Mutations in a minibinder against a PepSY domain-containing protein

An exposed β-strand poses a mixed chemical problem: its backbone needs hydrogen-bond partners, while its side chains need a matching surface. The site on this PepSY domain-containing protein from Lachnospiraceae was such a strand, rich in serine and valine and flanked by a helix and a loop. All structures and outcomes below were computed, and none was tested experimentally.

Target sequence: MKRNKKRYLTGVLLLILATFIYIEAQPYEVVSSSVFSSSDLTETRLYVIMNTLLPAEEASFAKNVISDYQKINGPRGKASYELRLYRTEVHYKLHIEYTVIVCDADGQVL

Starting binder, 63 residues: GLPYDQEYIIPAEDLDDALAYVEPVKERNGYKMKVKKVPAADVPQASPDDADGYYYIIYLYRP

In the starting model, binder residues Asp5, Glu7 and Ile9 paired backbone to backbone with target Ser33, Val35 and Ser37. Binder Ile9, Val43, Gln45 and Tyr55 surrounded target Phe36, while binder Tyr21 and Arg28 reached the target's loop and helix. Each mutant was compared with its parent, the best design up to that point. Residues below belong to the binder unless assigned to the target.

The V25A, R28K, A46R mutant was expected to bind more weakly than the parent. Lys28 lost the hydrogen bond from Arg28 to the backbone of target Ile72, and Ala25 gave up a light contact with target Asn73. Arg46, like the alanine, only grazed target Phe36, so nothing evident offset these losses.

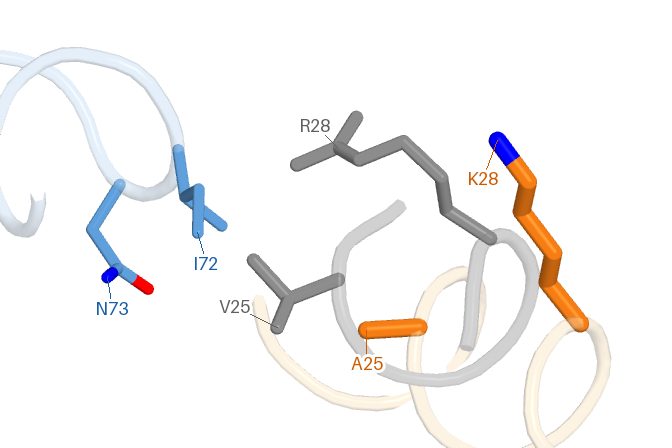
R28K and V25A near target Ile72 and Asn73, with old side chains gray, new ones orange and target residues blue. Each close-up shows one of several predicted models, with close polar atoms joined by dashes; only those that persist from model to model count as bonds in the text.

For Y4H, Q6T and Q45I, the predicted effect on binding was strongly unfavorable. His4 hydrogen-bonded to target Glu29 and the Val31 backbone, but gave up the tyrosine's packing against target Val30, Ser32 and Ser33. Thr6 bonded to target Ser33, and Ile45 kept the contact with target Phe36. The new hydrogen bonds may not have repaid the lost aromatic surface.

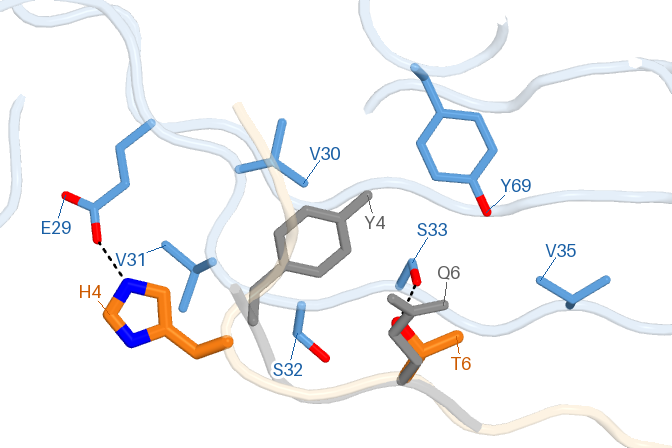
Y4H and Q6T beside target Glu29 to Ser33.

When Y4H, Y8T and I9T were modeled, the complex was greatly destabilized. His4 again traded packing for a backbone bond, although both threonines kept the contacts of the larger residues they replaced. The binder shifted, separating Glu7 from target Ser34 and Pro11 from target Ser37. Smaller, more polar side chains probably covered the strand less well.

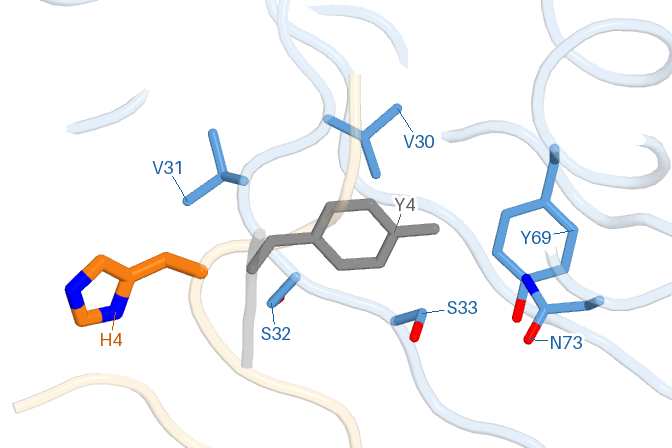
Y4H with target Val30 to Ser33, Tyr69 and Asn73.

Introducing D5M, R28Q and A46V improved predicted binding. Met5 kept the backbone pairing with target Ser33 and added packing against target Ser32, while Val46 made firmer contact with target Phe36 than alanine had. Leu2 settled against target Ile72, Pro3 against target Val30, and Tyr4 paired with the backbone of target Val31. Added nonpolar contact and longer pairing plausibly outweighed the lost Arg28 hydrogen bond, though no mutation could be credited alone. This mutant became the parent.

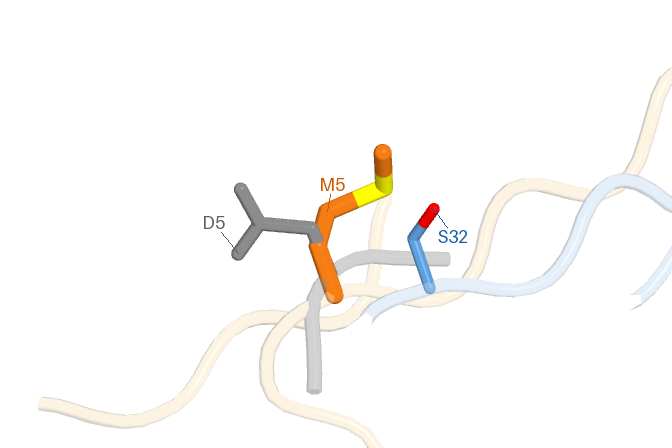
D5M beside target Ser32.

With L2Q, I10M and V46A, predicted affinity fell. Gln2 left target Ile72 for target Ser32, Tyr47 and Tyr92, and the binder moved, losing the Pro3 and Met5 packing and the Tyr4 pairing with target Val31. Ala46 loosened the contact with target Phe36, while position 10 remained peripheral.

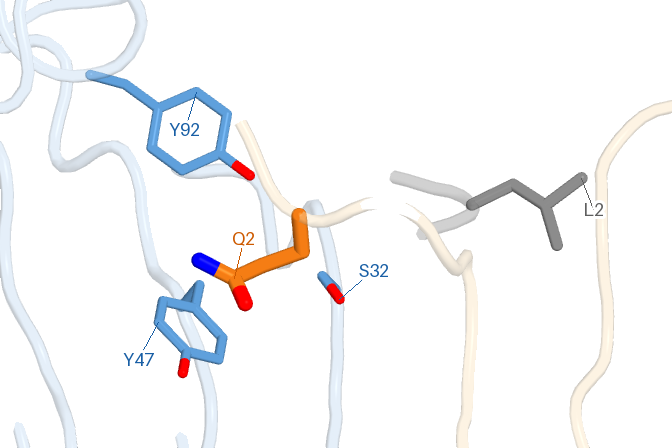
L2Q near target Ser32, Tyr47 and Tyr92, with the old binder laid onto the new pose.

The predicted interface of I9P was far poorer than the parent's, and no reliable binding arrangement emerged. Ile9 had paired with target Val35 and Ser37 and lain against target Phe36. Proline lacks an amide hydrogen and restricts the backbone, so it probably broke the strand pairing.

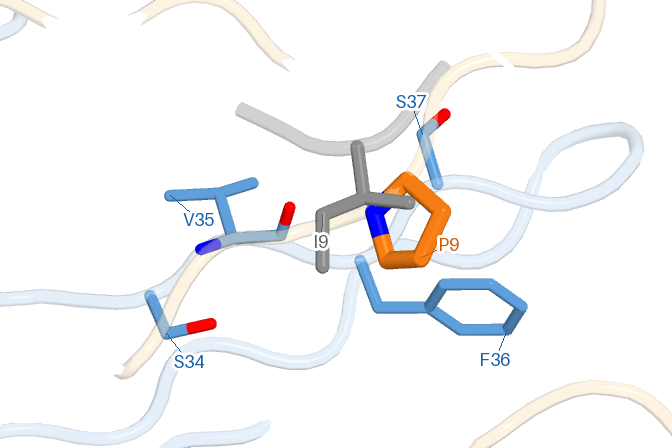
I9P, laid onto the parent's pose, beside target Ser34 to Ser37.

M5I was expected to bind much more weakly than the parent. Ile5 still paired with target Ser33, but a backbone hydrogen bond replaced the packing against target Ser32. Leu2, Pro3 and Tyr4 lost their hold on target Ile72, Val30 and Val31. Branching close to the backbone may have fitted this spot less well than methionine's flexible chain.

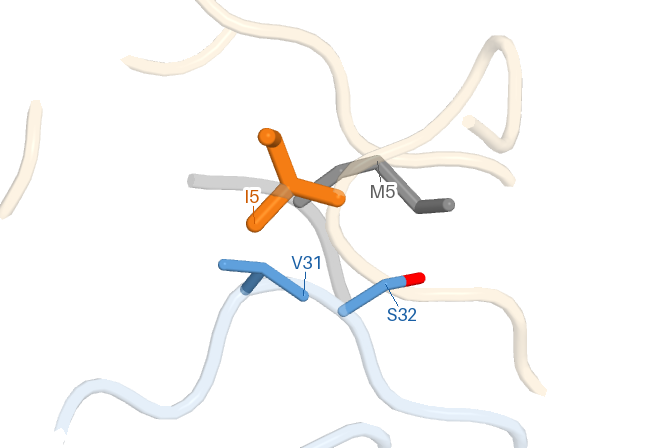
M5I beside target Val31 and Ser32.

The computed verdict on Y4K, Q6N and P11I was strongly unfavorable. In the parent, Tyr4 had held target Val31, Gln6 had hydrogen-bonded to target Ser33 and Asn73, and Pro11 had rested on target Ser37. The mutant could not be placed with confidence, leaving the cause unresolved.

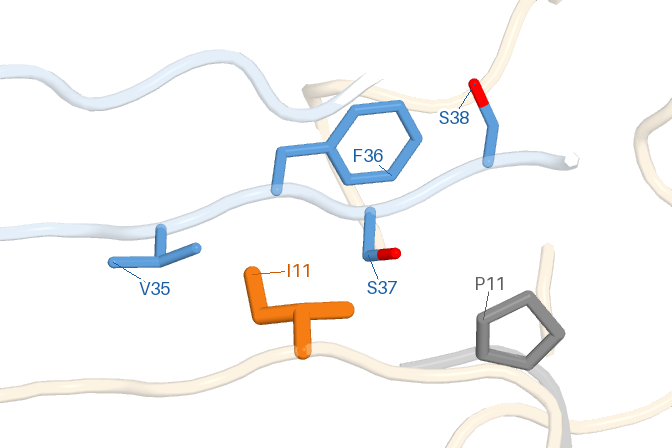
P11I, laid onto the parent's pose, beside target Val35 to Ser38.

Modeling L2F, M5I and Y8F gave a much less stable complex. Phe2 lay against target Tyr47 and Tyr92 instead of Ile72, and the Pro3 contact and Tyr4 pairing were lost, as with M5I alone. Phe8 still covered target Val35 but lacked the hydroxyl for the tyrosine's hydrogen bond to target Asn73.

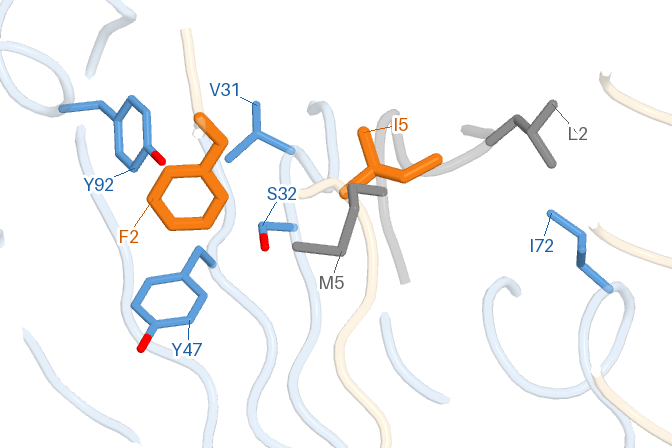
M5I and L2F with target Val31, Ser32, Tyr47, Ile72 and Tyr92.

Introducing G1M, Y21Q and N29P brought a decline in predicted binding. Tyr21 had rested against target Arg76 and hydrogen-bonded to the backbone of target Asn73 and Gly74, whereas the shorter Gln21 only brushed that arginine. Met1 and Pro29 made little or no contact, and the Met5 packing and Gln6 hydrogen bonds disappeared.

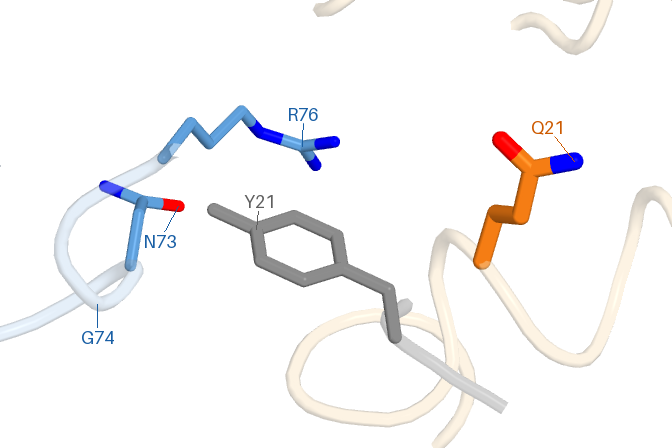
Y21Q beside target Asn73, Gly74 and Arg76.

As a result of Y4F, P11F and N29T, much predicted affinity was lost. The binder shifted, and Phe11 made the contacts with target Val35, Phe36 and Ser37 that had characterized Ile9, suggesting a slip in strand register. Phe4 lay on target Val30 without pairing to target Val31, and Thr29 made no lasting contact.

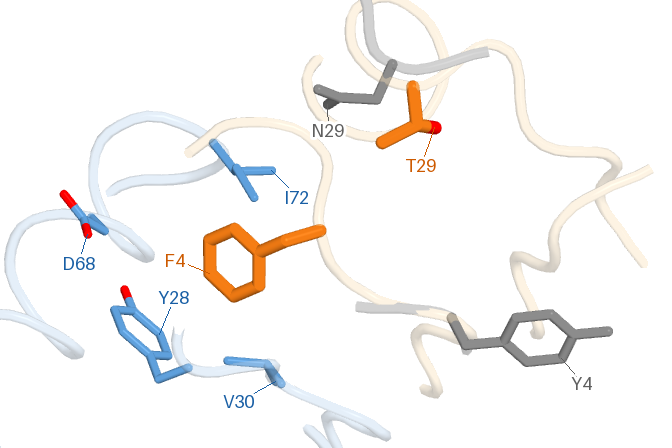
Y4F and N29T near target Tyr28, Val30, Asp68 and Ile72, with the old binder laid onto the new pose.

The modeled interface of Y4F, V25N and V46F was far worse than the parent's, with no dependable placement. The original residues had touched target Val31, Asn73 and Phe36, respectively. Crowding by Phe46 or the polarity of Asn25 could have contributed, but neither was isolated.

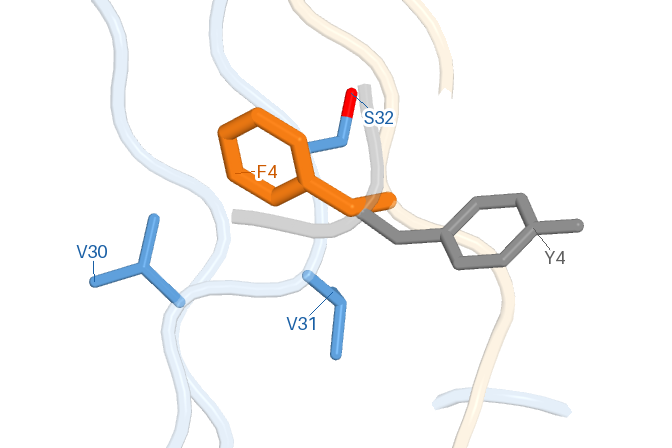
Y4F beside target Val30, Val31 and Ser32.

The L2R, M5I, Q6N mutant was expected to bind far less tightly than the parent. Arg2 abandoned target Ile72, Ile5 again lost the packing against target Ser32, and the shorter Asn6 reached target Ser33 but not Asn73. The binder shifted and lost the Tyr4 pairing and the Tyr8 hydrogen bond.

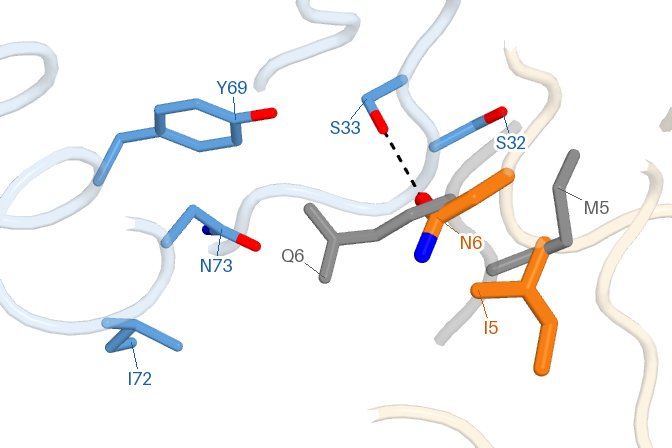
M5I and Q6N with target Ser32, Ser33, Tyr69, Ile72 and Asn73.

For L2Y, the prediction was strongly unfavorable. Tyr2 lay against target Tyr92 rather than Ile72, and the contacts of Pro3, Tyr4 and Met5 with target Val30, Val31 and Ser32 were lost. This single mutation suggested that Leu2 helped hold the whole N-terminal segment in place.

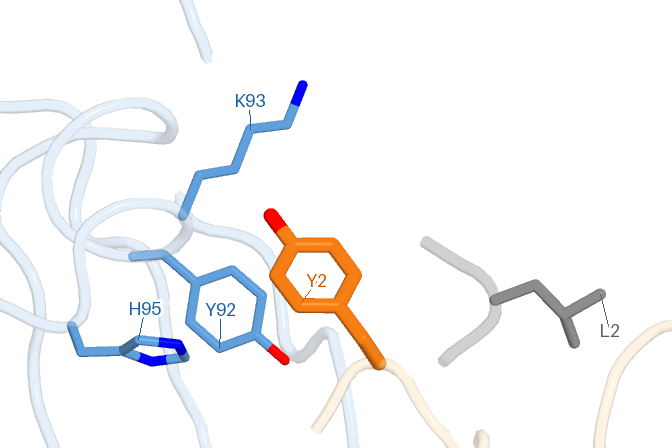
L2Y near target Tyr92, Lys93 and His95, with the old binder laid onto the new pose.

When L2F, Y4R and E7M were modeled, the complex was destabilized. Here Phe2 stayed on target Ile72, while Arg4 formed salt bridges with target Glu29 and Glu89 and paired with target Val30 and Val31. Met7 kept its backbone pairing but lost the glutamate's hydrogen bond to target Ser34, and Tyr21 lost its bond to target Gly74. With so much gained, the contacts did not readily explain the decline.

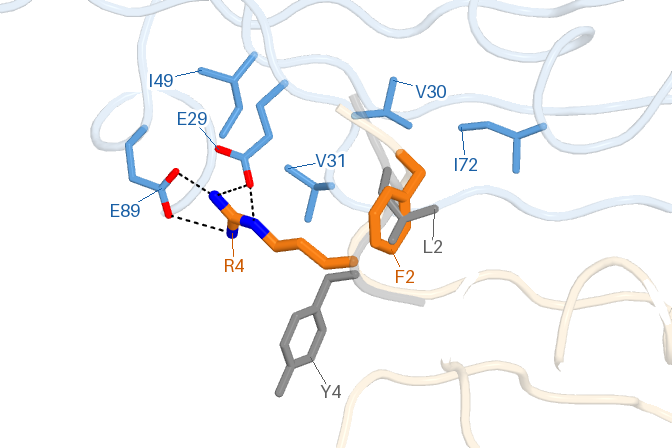
Y4R and L2F with target Glu29, Val30, Val31, Ile72 and Glu89.

Introducing P3E, I9E and P11K caused a steep decline in predicted binding and left the binder's position uncertain. Charged residues replaced nonpolar ones that had covered target Val30, Phe36 and Ser37. Burying those charges would probably have been costly.

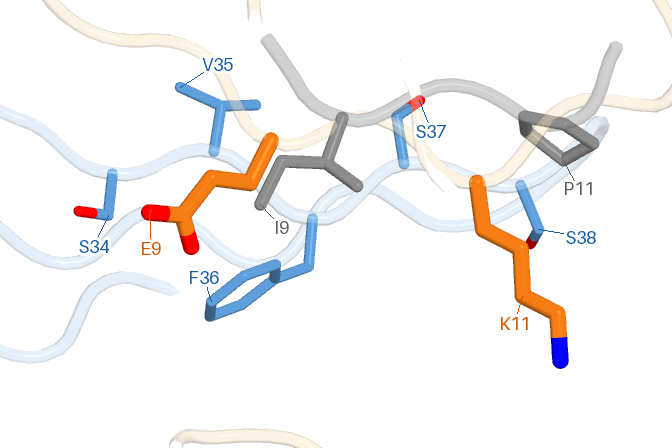
I9E and P11K beside target Ser34 to Ser38.

With E7L, N29A and V43F, predicted affinity dropped sharply, and no credible complex was obtained. Leucine could not reproduce the side-chain hydrogen bond from Glu7 to target Ser34. Asn29 and Val43 had made only marginal contact, although the bulkier Phe43 might have crowded the region around target Phe36.

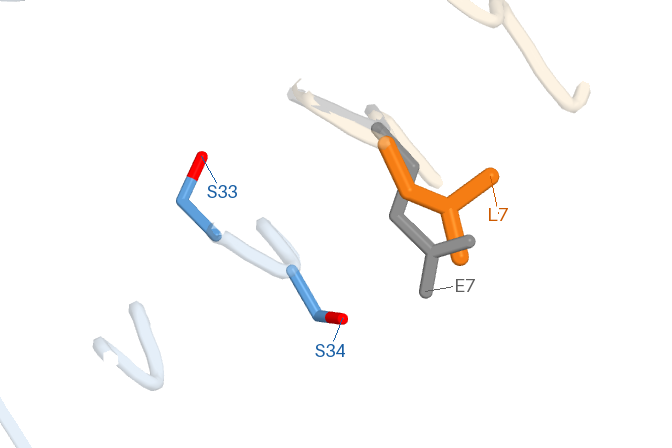
E7L beside target Ser33 and Ser34.

The predicted interface of Q6M was better than the parent's. Met6 gave up the glutamine's hydrogen bonds to target Ser33 and Asn73 and lightly touched those residues along with target Tyr69 and Ile72. Tyr21 replaced Val25 in packing against target Asn73. A flexible nonpolar chain may have suited this partly hydrophobic spot, though such light contacts explained the gain only in part. This mutant became the parent.

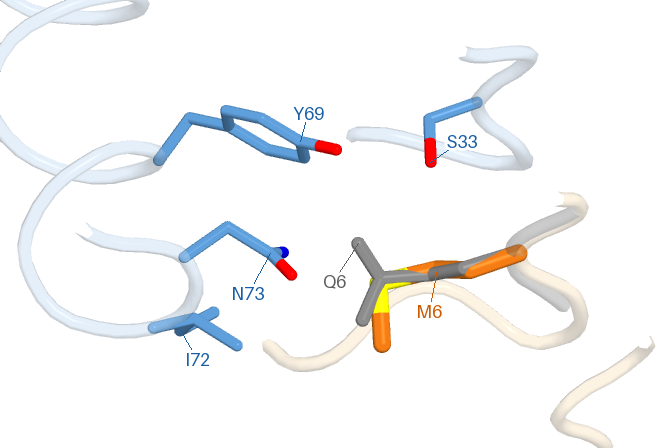
Q6M among target Ser33, Tyr69, Ile72 and Asn73.

The I9Y, Y21K, V43T mutant was expected to bind much more weakly than the parent. Tyr9 kept target Val35 and Phe36 but lost the pairing with target Ser37, and Pro11, Val46 and Tyr55 lost their packing, perhaps displaced by the larger ring. Lys21 only skimmed the like-charged target Arg76, and Thr43 made no persistent contact.

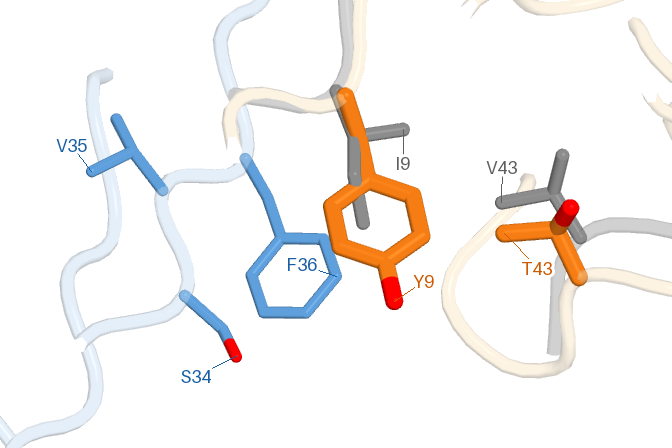
I9Y and V43T beside target Ser34, Val35 and Phe36.

The best design carried D5M, Q6M, R28Q and A46V. Its interface was predicted with confidence and was far better than the starting one.

Final binder: GLPYMMEYIIPAEDLDDALAYVEPVKEQNGYKMKVKKVPAADVPQVSPDDADGYYYIIYLYRP

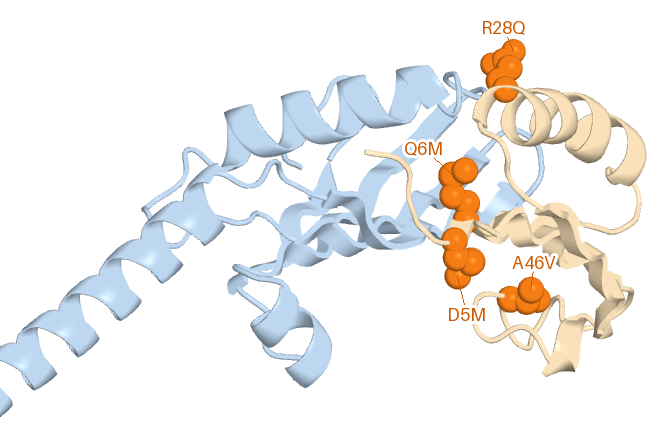
The final complex, with the target pale blue, the binder pale orange and side chains that differ from the start as orange spheres.

Overall, the predictions favored unbroken backbone pairing from binder Tyr4, Met5, Glu7 and Ile9 to target Val31, Ser33, Val35 and Ser37. Single mutations supported leucine at position 2, against target Ile72, and flexible methionines at positions 5 and 6. They argued against tyrosine at 2, isoleucine at 5 and proline at 9.

With less direct evidence, the predictions favored compact nonpolar residues at 9 and 46 around target Phe36, alongside Gln45 and Tyr55, and prolines at 3 and 11. They also favored keeping Tyr4 on target Val31, a hydrogen-bond acceptor such as Glu7 for target Ser34, and Tyr8 and Tyr21 for packing and hydrogen bonding at the target's Asn73 to Arg76 loop. Mutants that placed charge on the nonpolar contacts, or traded packing for new polar bonds, fared worse in the models.